Target, a DUF1858 domain-containing protein from Aquificaceae: MTTIKITDDILLKELFELFPEARDILKEHGYSKIVELDIEDVVVDKLSLKGFLRLAGVGEEEFGSVVREIQSLYNKKLEEL

Starting binder, a minibinder of 67 residues: QKEEKEEEREAIIIQIITLFIKIFNEIVADSASRENKSSESSKTKSITKIFLRLASKLKKALKKALQ

A model of the two together, with the target as the first chain:
């Protein structure tokens, strides 16, 4: 099984196409505000995961932890297929 | 109590505007780091389009907040 490596410079649109459940993860980090303001369509094709985390106030030292969480859940989903 | 309500409303409006400014700035920064060779005219047009789309969304969000 070949898994795709998720990096912090992945575009949000690409991340959600690859692993739709990532959207729910990001809602815990403030993405729900983007949904509530109805600006998702402007954001997803222009903003990267690290750009979003920076916007959300996540310290750059924590970016790796968030990326690894997303990668782990994505890998787990692929194993369950 | 009425003055406290107006201050609270003003704070909400400022928060929405501040958030939209931050979003625009991050998109511009990410676009620059993802840039290919592009002309200044092309970059300006793209940034203007993003700004206009965000401005439309901001107007709607502020209208709702002021209801």
């Amino acid at each position: 099984m070949t898994t795709i490596k998720i990096t912090d410079d992945i575009l949000l649109k690409e991340l959600f196409e690859l692993f739709p459940e990532a959207r729910d993860i990001l809602k815990e980090h403030g993405y729900s505000k983007i949904v509530e303001l109805d600006i998702e369509d402007v954001v997803v094709d222009k903003l990267s995961l690290k750009g979003f985390l920076r916007l959300a106030g996540v310290g750059e030292e924590e970016f790796g932890s968030v990326v690894r969480e997303i990668q782990s859940l994505y890998n787990k989903k692929l194993e369950e297929l | 109590q009425k003055e406290e309500k107006e201050e609270e409303r003003e704070a909400i409006i400022i928060q929405i505007i501040t958030l939209f400014i931050k979003i625009f700035n991050e998109i511009v920064a990410d676009s620059a780091s993802r840039e290919n060779k592009s002309s200044e005219s092309s970059k300006t047009k793209s940034i203007t389009k993003i700004f206009l789309r965000l401005a439309s969304k901001l107007k709607k969000a502020l209208k709702k907040a002021l209801q």

The site was a largely helical surface of the target, with nonpolar I34, L37, I39, V42, L47 and L55 lying among acidic D38 and D41, basic K33, K46 and R54, and polar S48. The binder met it with two helices. Helix 1 contributed L19, F20, I23, E26, I27 and D30, the following loop contributed R34, and helix 2 contributed I50, R53, L54 and K57. All structures and binding outcomes here were predicted by computer, not measured.

## Candidate 1: R53A

With R53A in place, predicted binding was about the same as for the starting design. On binder helix 2, R53 had formed a salt bridge with target D41, hydrogen-bonded to its backbone and touched target V42. Alanine kept only the V42 contact, which suggested that the polar links were dispensable. The starting design remained the running best.

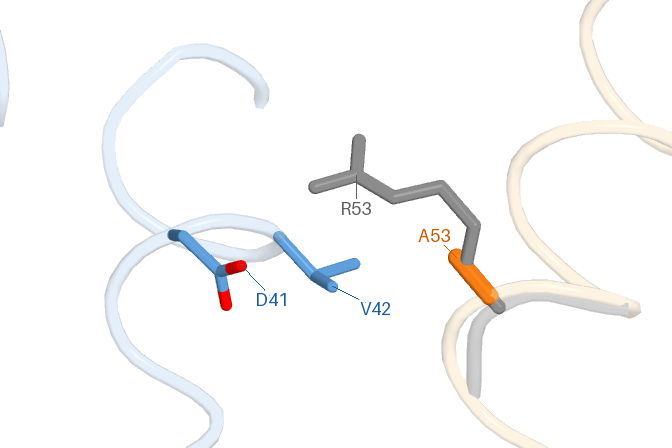
R53A beside target D41 and V42, with the old side chain in gray, the new one in orange and target residues in blue. Throughout, dashed lines are the polar contacts of just the one model drawn; the text follows the consensus of the predictions, so the two can differ.

## Candidate 2: L52R

Following L52R, modelled binding was essentially unaltered. Neither leucine nor arginine at this helix 2 position made steady contact with the target, so the added charge had no evident partner. The mutation was not kept.

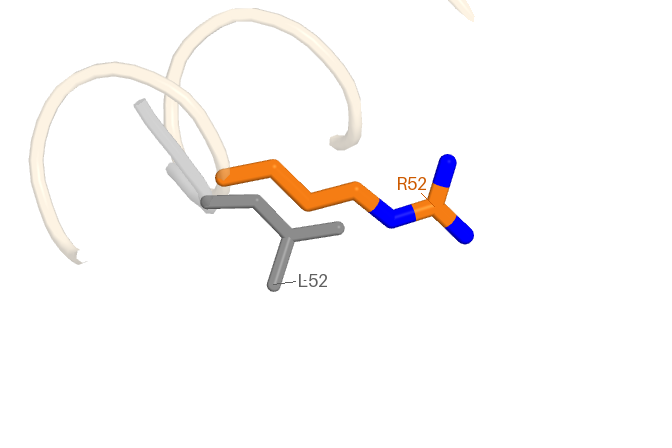
L52R, with no target residue close enough to be drawn.

## Candidate 3: F20L

F20L weakened predicted binding. The ring of F20, on binder helix 1, had rested against target L37 and I39. Leucine is also hydrophobic, though smaller and branched, but the model could not place this binder reliably, so there were no new contacts to explain the loss. F20 stayed.

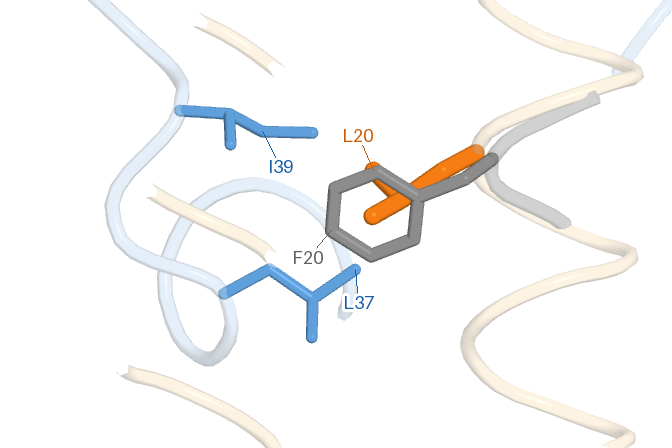
F20L beside target L37 and I39.

## Candidate 4: E26H and K57H

With E26H and K57H in place, predicted binding was far weaker than for the running best. Binder E26, on helix 1, had formed a salt bridge with target R54. Binder K57, on helix 2, had paired with target D38 and D41, hydrogen-bonded to the D38 backbone and lain against I39 and V42.

Mostly neutral histidine would replace either charge poorly. However, the complex could not be modelled with confidence, and the loss could not be divided between the mutations. Both were dropped.

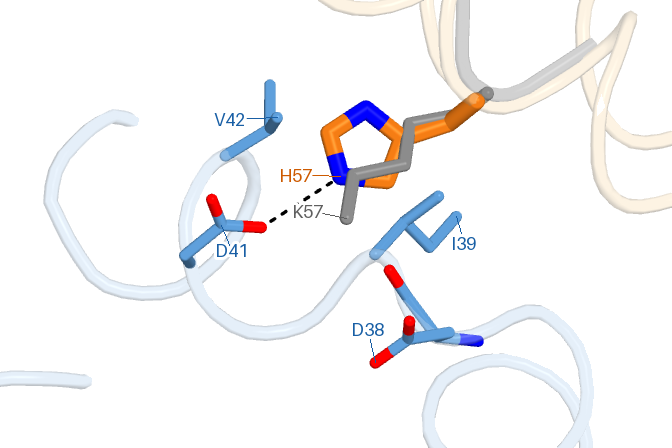
K57H beside target D38, I39, D41 and V42.

## Candidate 5: R53K

Following R53K, computed binding was about the same. Lysine retained the salt bridge to target D41 and the contact with V42 but lost the backbone hydrogen bond. As with alanine, binder position 53 appeared tolerant, and the running best did not change.

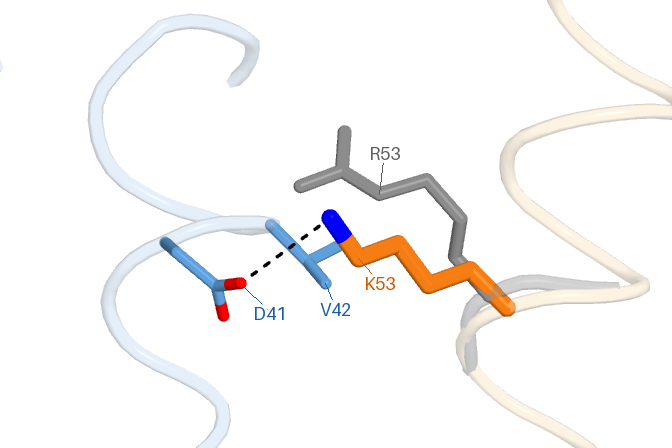
R53K beside target D41 and V42.

## Candidate 6: A29R and S46E

A29R and S46E together strengthened predicted binding. Neither original residue had made steady contact with the target. On helix 2, the new binder E46 formed a salt bridge with target K46. On helix 1, R29 lay against target R54 despite their like charges. Binder D30 also gained a salt bridge to R54, while E26 kept its own but lost its close packing there.

The new charge pairs were a plausible source of the gain, although neither mutation was tested alone. Both were carried forward in the new running best.

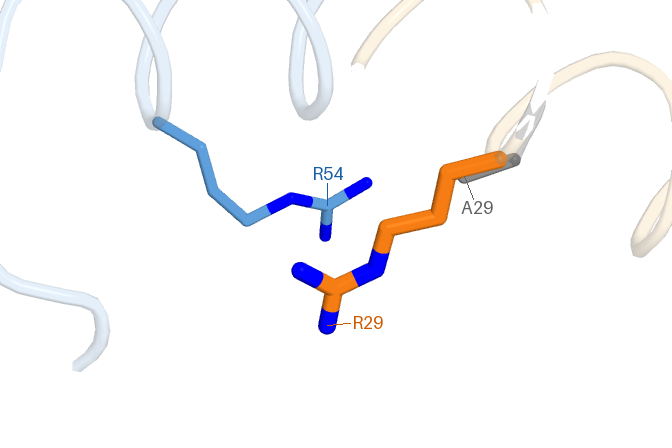
A29R beside target R54.

## Candidate 7: E26Y and R29D

With E26Y and R29D in place, modelled binding was weaker than for the running best. Binder E26 had paired with target R54 and touched L55, and binder R29 had lain beside R54. Aspartate might seem a better neighbor for that arginine, but the combination, which also removed the glutamate, gave no trustworthy arrangement of the complex. The cause remained open, and neither mutation was kept.

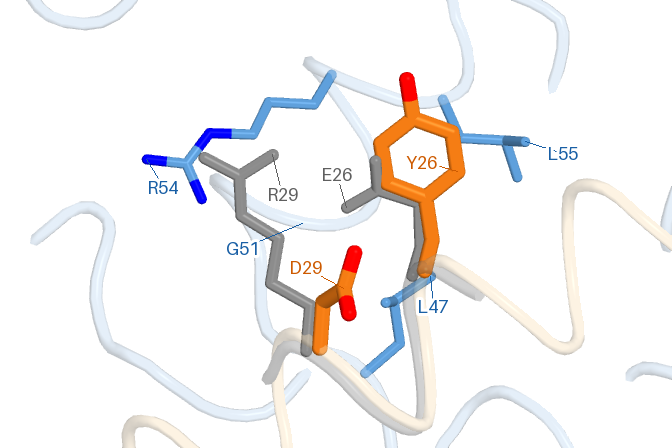
E26Y and R29D beside target L47, G51, R54 and L55.

## Candidate 8: K22R

Following K22R, predicted binding was essentially unaltered. On binder helix 1, K22 had only grazed target L55. Arginine settled against that leucine and hydrogen-bonded to its backbone, but the added contact brought no clear benefit. K22 stayed.

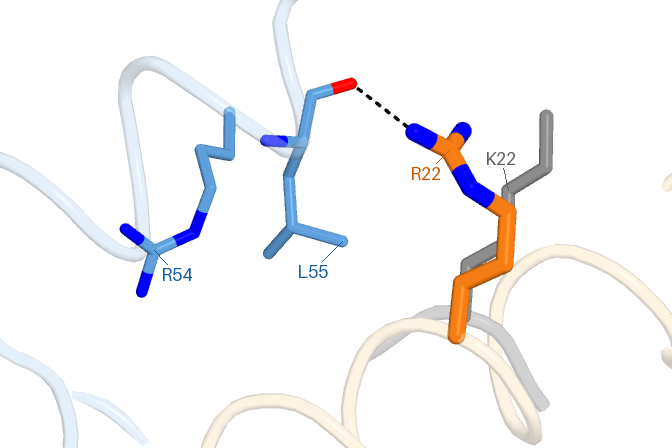
K22R beside target R54 and L55.

## Candidate 9: F20W

F20W weakened predicted binding. Unlike phenylalanine, which touched target L37 and I39, tryptophan made no steady target contact. Binder L19, I23 and I27 gained contacts with target K33, I39 and V43, respectively. This suggested that the bulkier ring had shifted the fit of helix 1 without engaging the patch itself. The mutation was dropped.

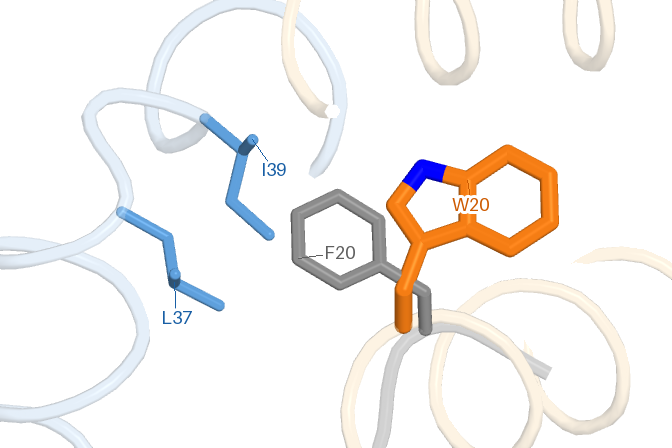
F20W beside target L37 and I39.

## Candidate 10: F20G

With F20G in place, computed binding was about the same as for the running best. The position lost its contacts with target L37 and I39, but binder I16 and A61 now reached L37, and binder L58 reached I39. Binder K57 lost its packing against target D38.

Neighbors may have compensated for the missing side chain. Since glycine was tolerated where leucine and tryptophan were not, size alone could not explain this position. The running best kept F20.

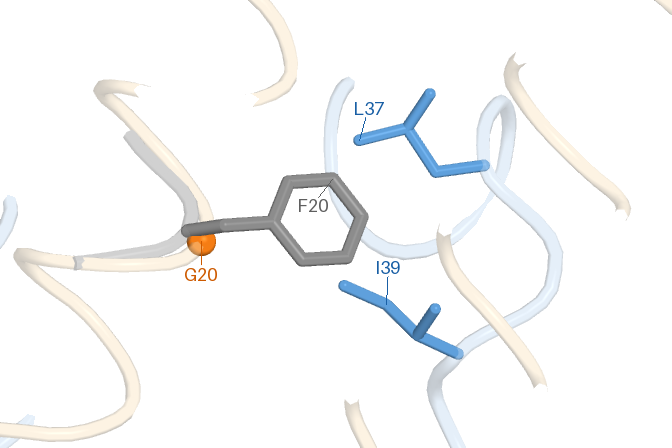
F20G beside target L37 and I39.

## Candidate 11: L19F

Following L19F, predicted binding was enhanced. On binder helix 1, leucine had touched only target L37, whereas phenylalanine spread across K33, I34, L37 and L55. Binder E26 also regained close contact with target R54. The broad ring probably covered more of this largely nonpolar surface, to which the hydrocarbon stem of a lysine can contribute. L19F joined the running best.

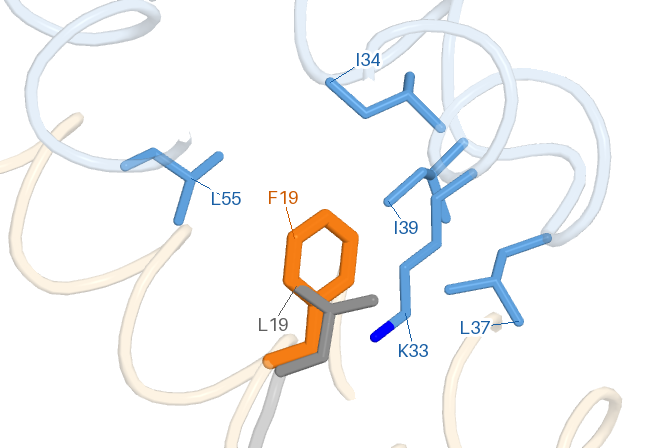
L19F beside target K33, I34, L37, I39 and L55.

## Candidate 12: I27S

I27S greatly weakened modelled binding. Isoleucine on binder helix 1 had nestled against target K46 and L47, which the small, polar serine scarcely reached. Elsewhere, binder D30 touched target L47, binder R53 paired with target D45, and binder K49 came near the like-charged target K46. Losing hydrophobic cover over L47 and the K46 stem was the likeliest explanation. I27 stayed.

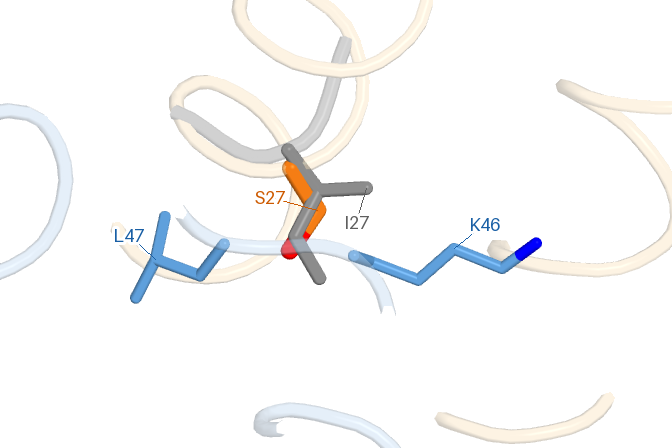
I27S beside target K46 and L47.

## Candidate 13: E26Y and R34M

With E26Y and R34M in place, predicted binding was about the same as for the running best. Tyrosine gave up the salt bridge to target R54 but lay against R54 and L55. In the binder loop, methionine lost the contact R34 had made with target L11 and its hydrogen bond to the D9 backbone.

Nearby, binder K22 gained a hydrogen bond to the target L55 backbone and I23 reached target I34 and I39, while binder F19, R29 and D30 lost packing against L55, R54 and S48, respectively. Gains and losses may have balanced, and the E26 salt bridge appeared replaceable in this setting. Neither mutation was kept.

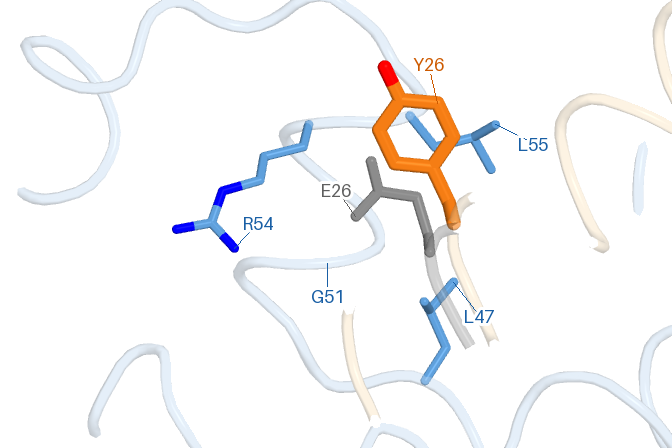
E26Y beside target L47, G51, R54 and L55.

## Candidate 14: E26Q and K57Y

Following E26Q and K57Y, predicted binding was sharply reduced. Glutamine still touched target R54, and tyrosine still touched target D38, I39 and V42, but the salt bridges at both positions were gone. So were the backbone hydrogen bonds from binder K57 to target D38 and from binder R53 to target D41.

Because candidate 13 had tolerated a neutral residue at position 26, the lost charge at 57 was the stronger suspect, though it was not isolated. Both mutations were dropped.

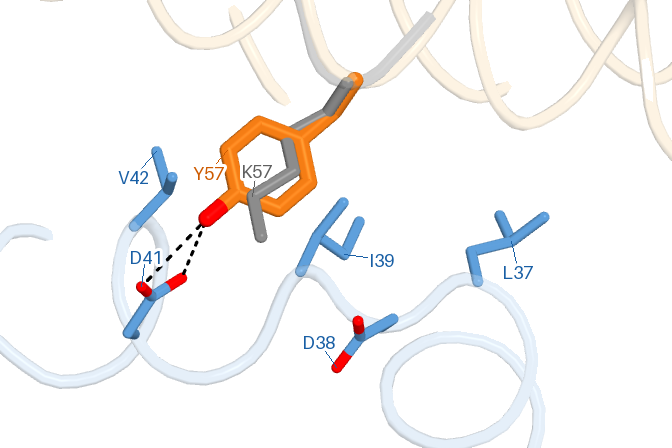
K57Y beside target L37, D38, I39, D41 and V42.

## Candidate 15: K57R

K57R left computed binding essentially unchanged. Arginine lost the salt bridge and packing with target D38, but retained the hydrogen bond to its backbone, the salt bridge to D41 and the contacts with I39 and V42. This was consistent with either long, basic side chain suiting the acidic patch. K57 stayed.

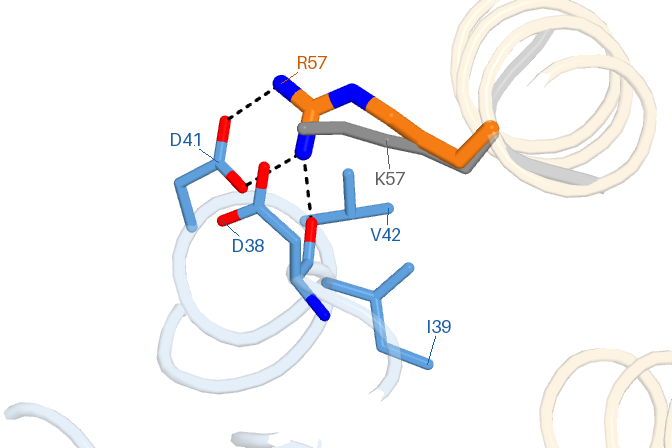
K57R beside target D38, I39, D41 and V42.

## Candidate 16: S31I

With S31I in place, predicted binding was stronger than for the running best. Neither residue at this position, late in binder helix 1, made steady target contact. Binder R34 left target D9 and L11 and came near the like-charged target K46. These contacts did not explain the gain, and an effect on the binder's own shape was only a possibility. S31I was carried forward.

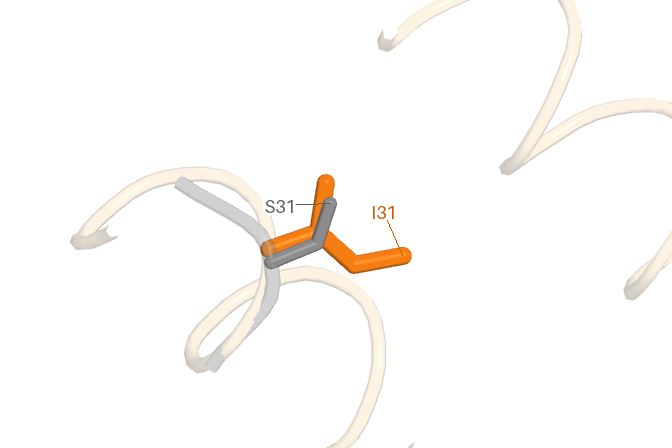
S31I, with no target residue close enough to be drawn.

## Candidate 17: F20M and I50V

Following F20M and I50V, modelled binding was enhanced. Methionine on helix 1 kept the contacts with target L37 and I39, and valine on helix 2 kept the contact with target K46. In addition, binder I16 reached target L37 and binder L54 reached target I39. A flexible methionine and a smaller valine may have let the helices seat more closely, but neither could be credited alone. Both entered the running best.

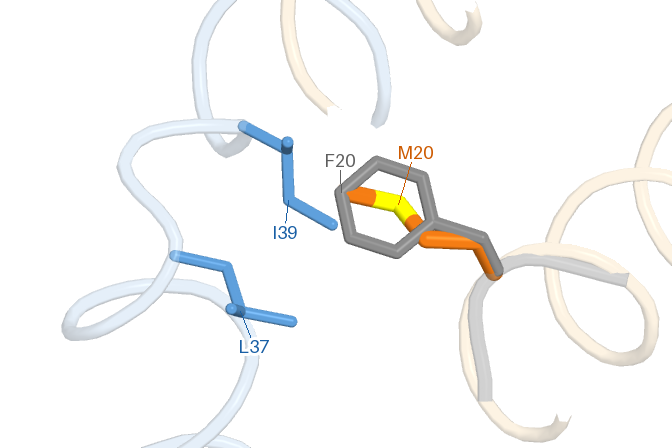
F20M beside target L37 and I39.

## Candidate 18: R53V

R53V left predicted binding about the same. Valine kept the contact with target V42 and lost the polar links to D41. Binder V50 gained contact with V42, while binder L54 lost it, I16 left target L37, and K57 lost its salt bridge to D41. Position 53 again appeared tolerant, and the mutation was not kept.

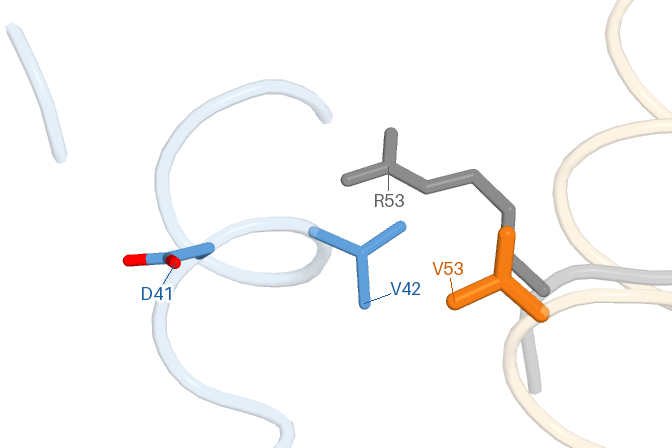
R53V beside target D41 and V42.

## The overall best

Candidate 17 was the overall best, carrying L19F, F20M, A29R, S31I, S46E and I50V. Its interface was modelled with confidence, and its predicted binding was far stronger than that of the starting design.

Final binder: QKEEKEEEREAIIIQIITFMIKIFNEIVRDIASRENKSSESSKTKEITKVFLRLASKLKKALKKALQ

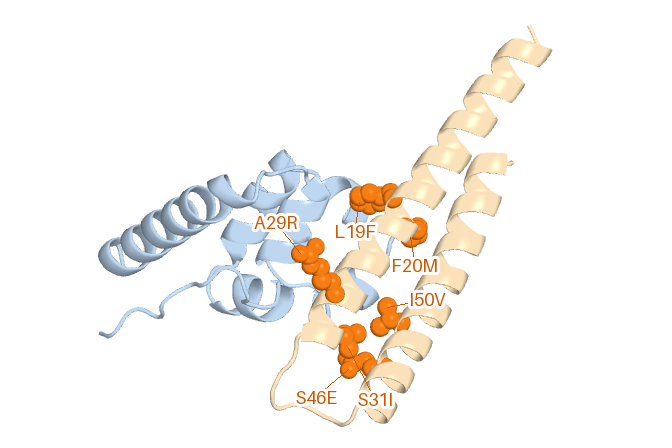
The whole final complex, with the target in pale blue, the binder in pale orange and side chains that differ from the start as orange spheres.

## What the predictions favored

The predictions favored a hydrophobic face on binder helix 1, with an aromatic ring at 19 spanning target K33, I34, L37 and L55, supported by I16 and I23, and a substantial nonpolar side chain at 27 against target K46 and L47. Over target L37 and I39, binder position 20 accepted phenylalanine, glycine or, alongside V50, methionine. Isoleucine was preferred to serine at 31 for reasons the contacts did not reveal.

Around that face, the favored design placed a long, basic residue at 57 by target D38 and D41, and L54 against target I39 and V42. Its glutamate at 46, introduced together with R29, paired with target K46. Binder E26 paired with target R54, and D30 hydrogen-bonded to target S48, although E26 was replaceable in one combination and D30 was never varied. Changes at 22, 52 and 53 made little difference.

The predictions argued against serine at 27, leucine or tryptophan at 20, E26Y combined with R29D and, most strongly among the paired mutations, removing the charges at 26 and 57 together.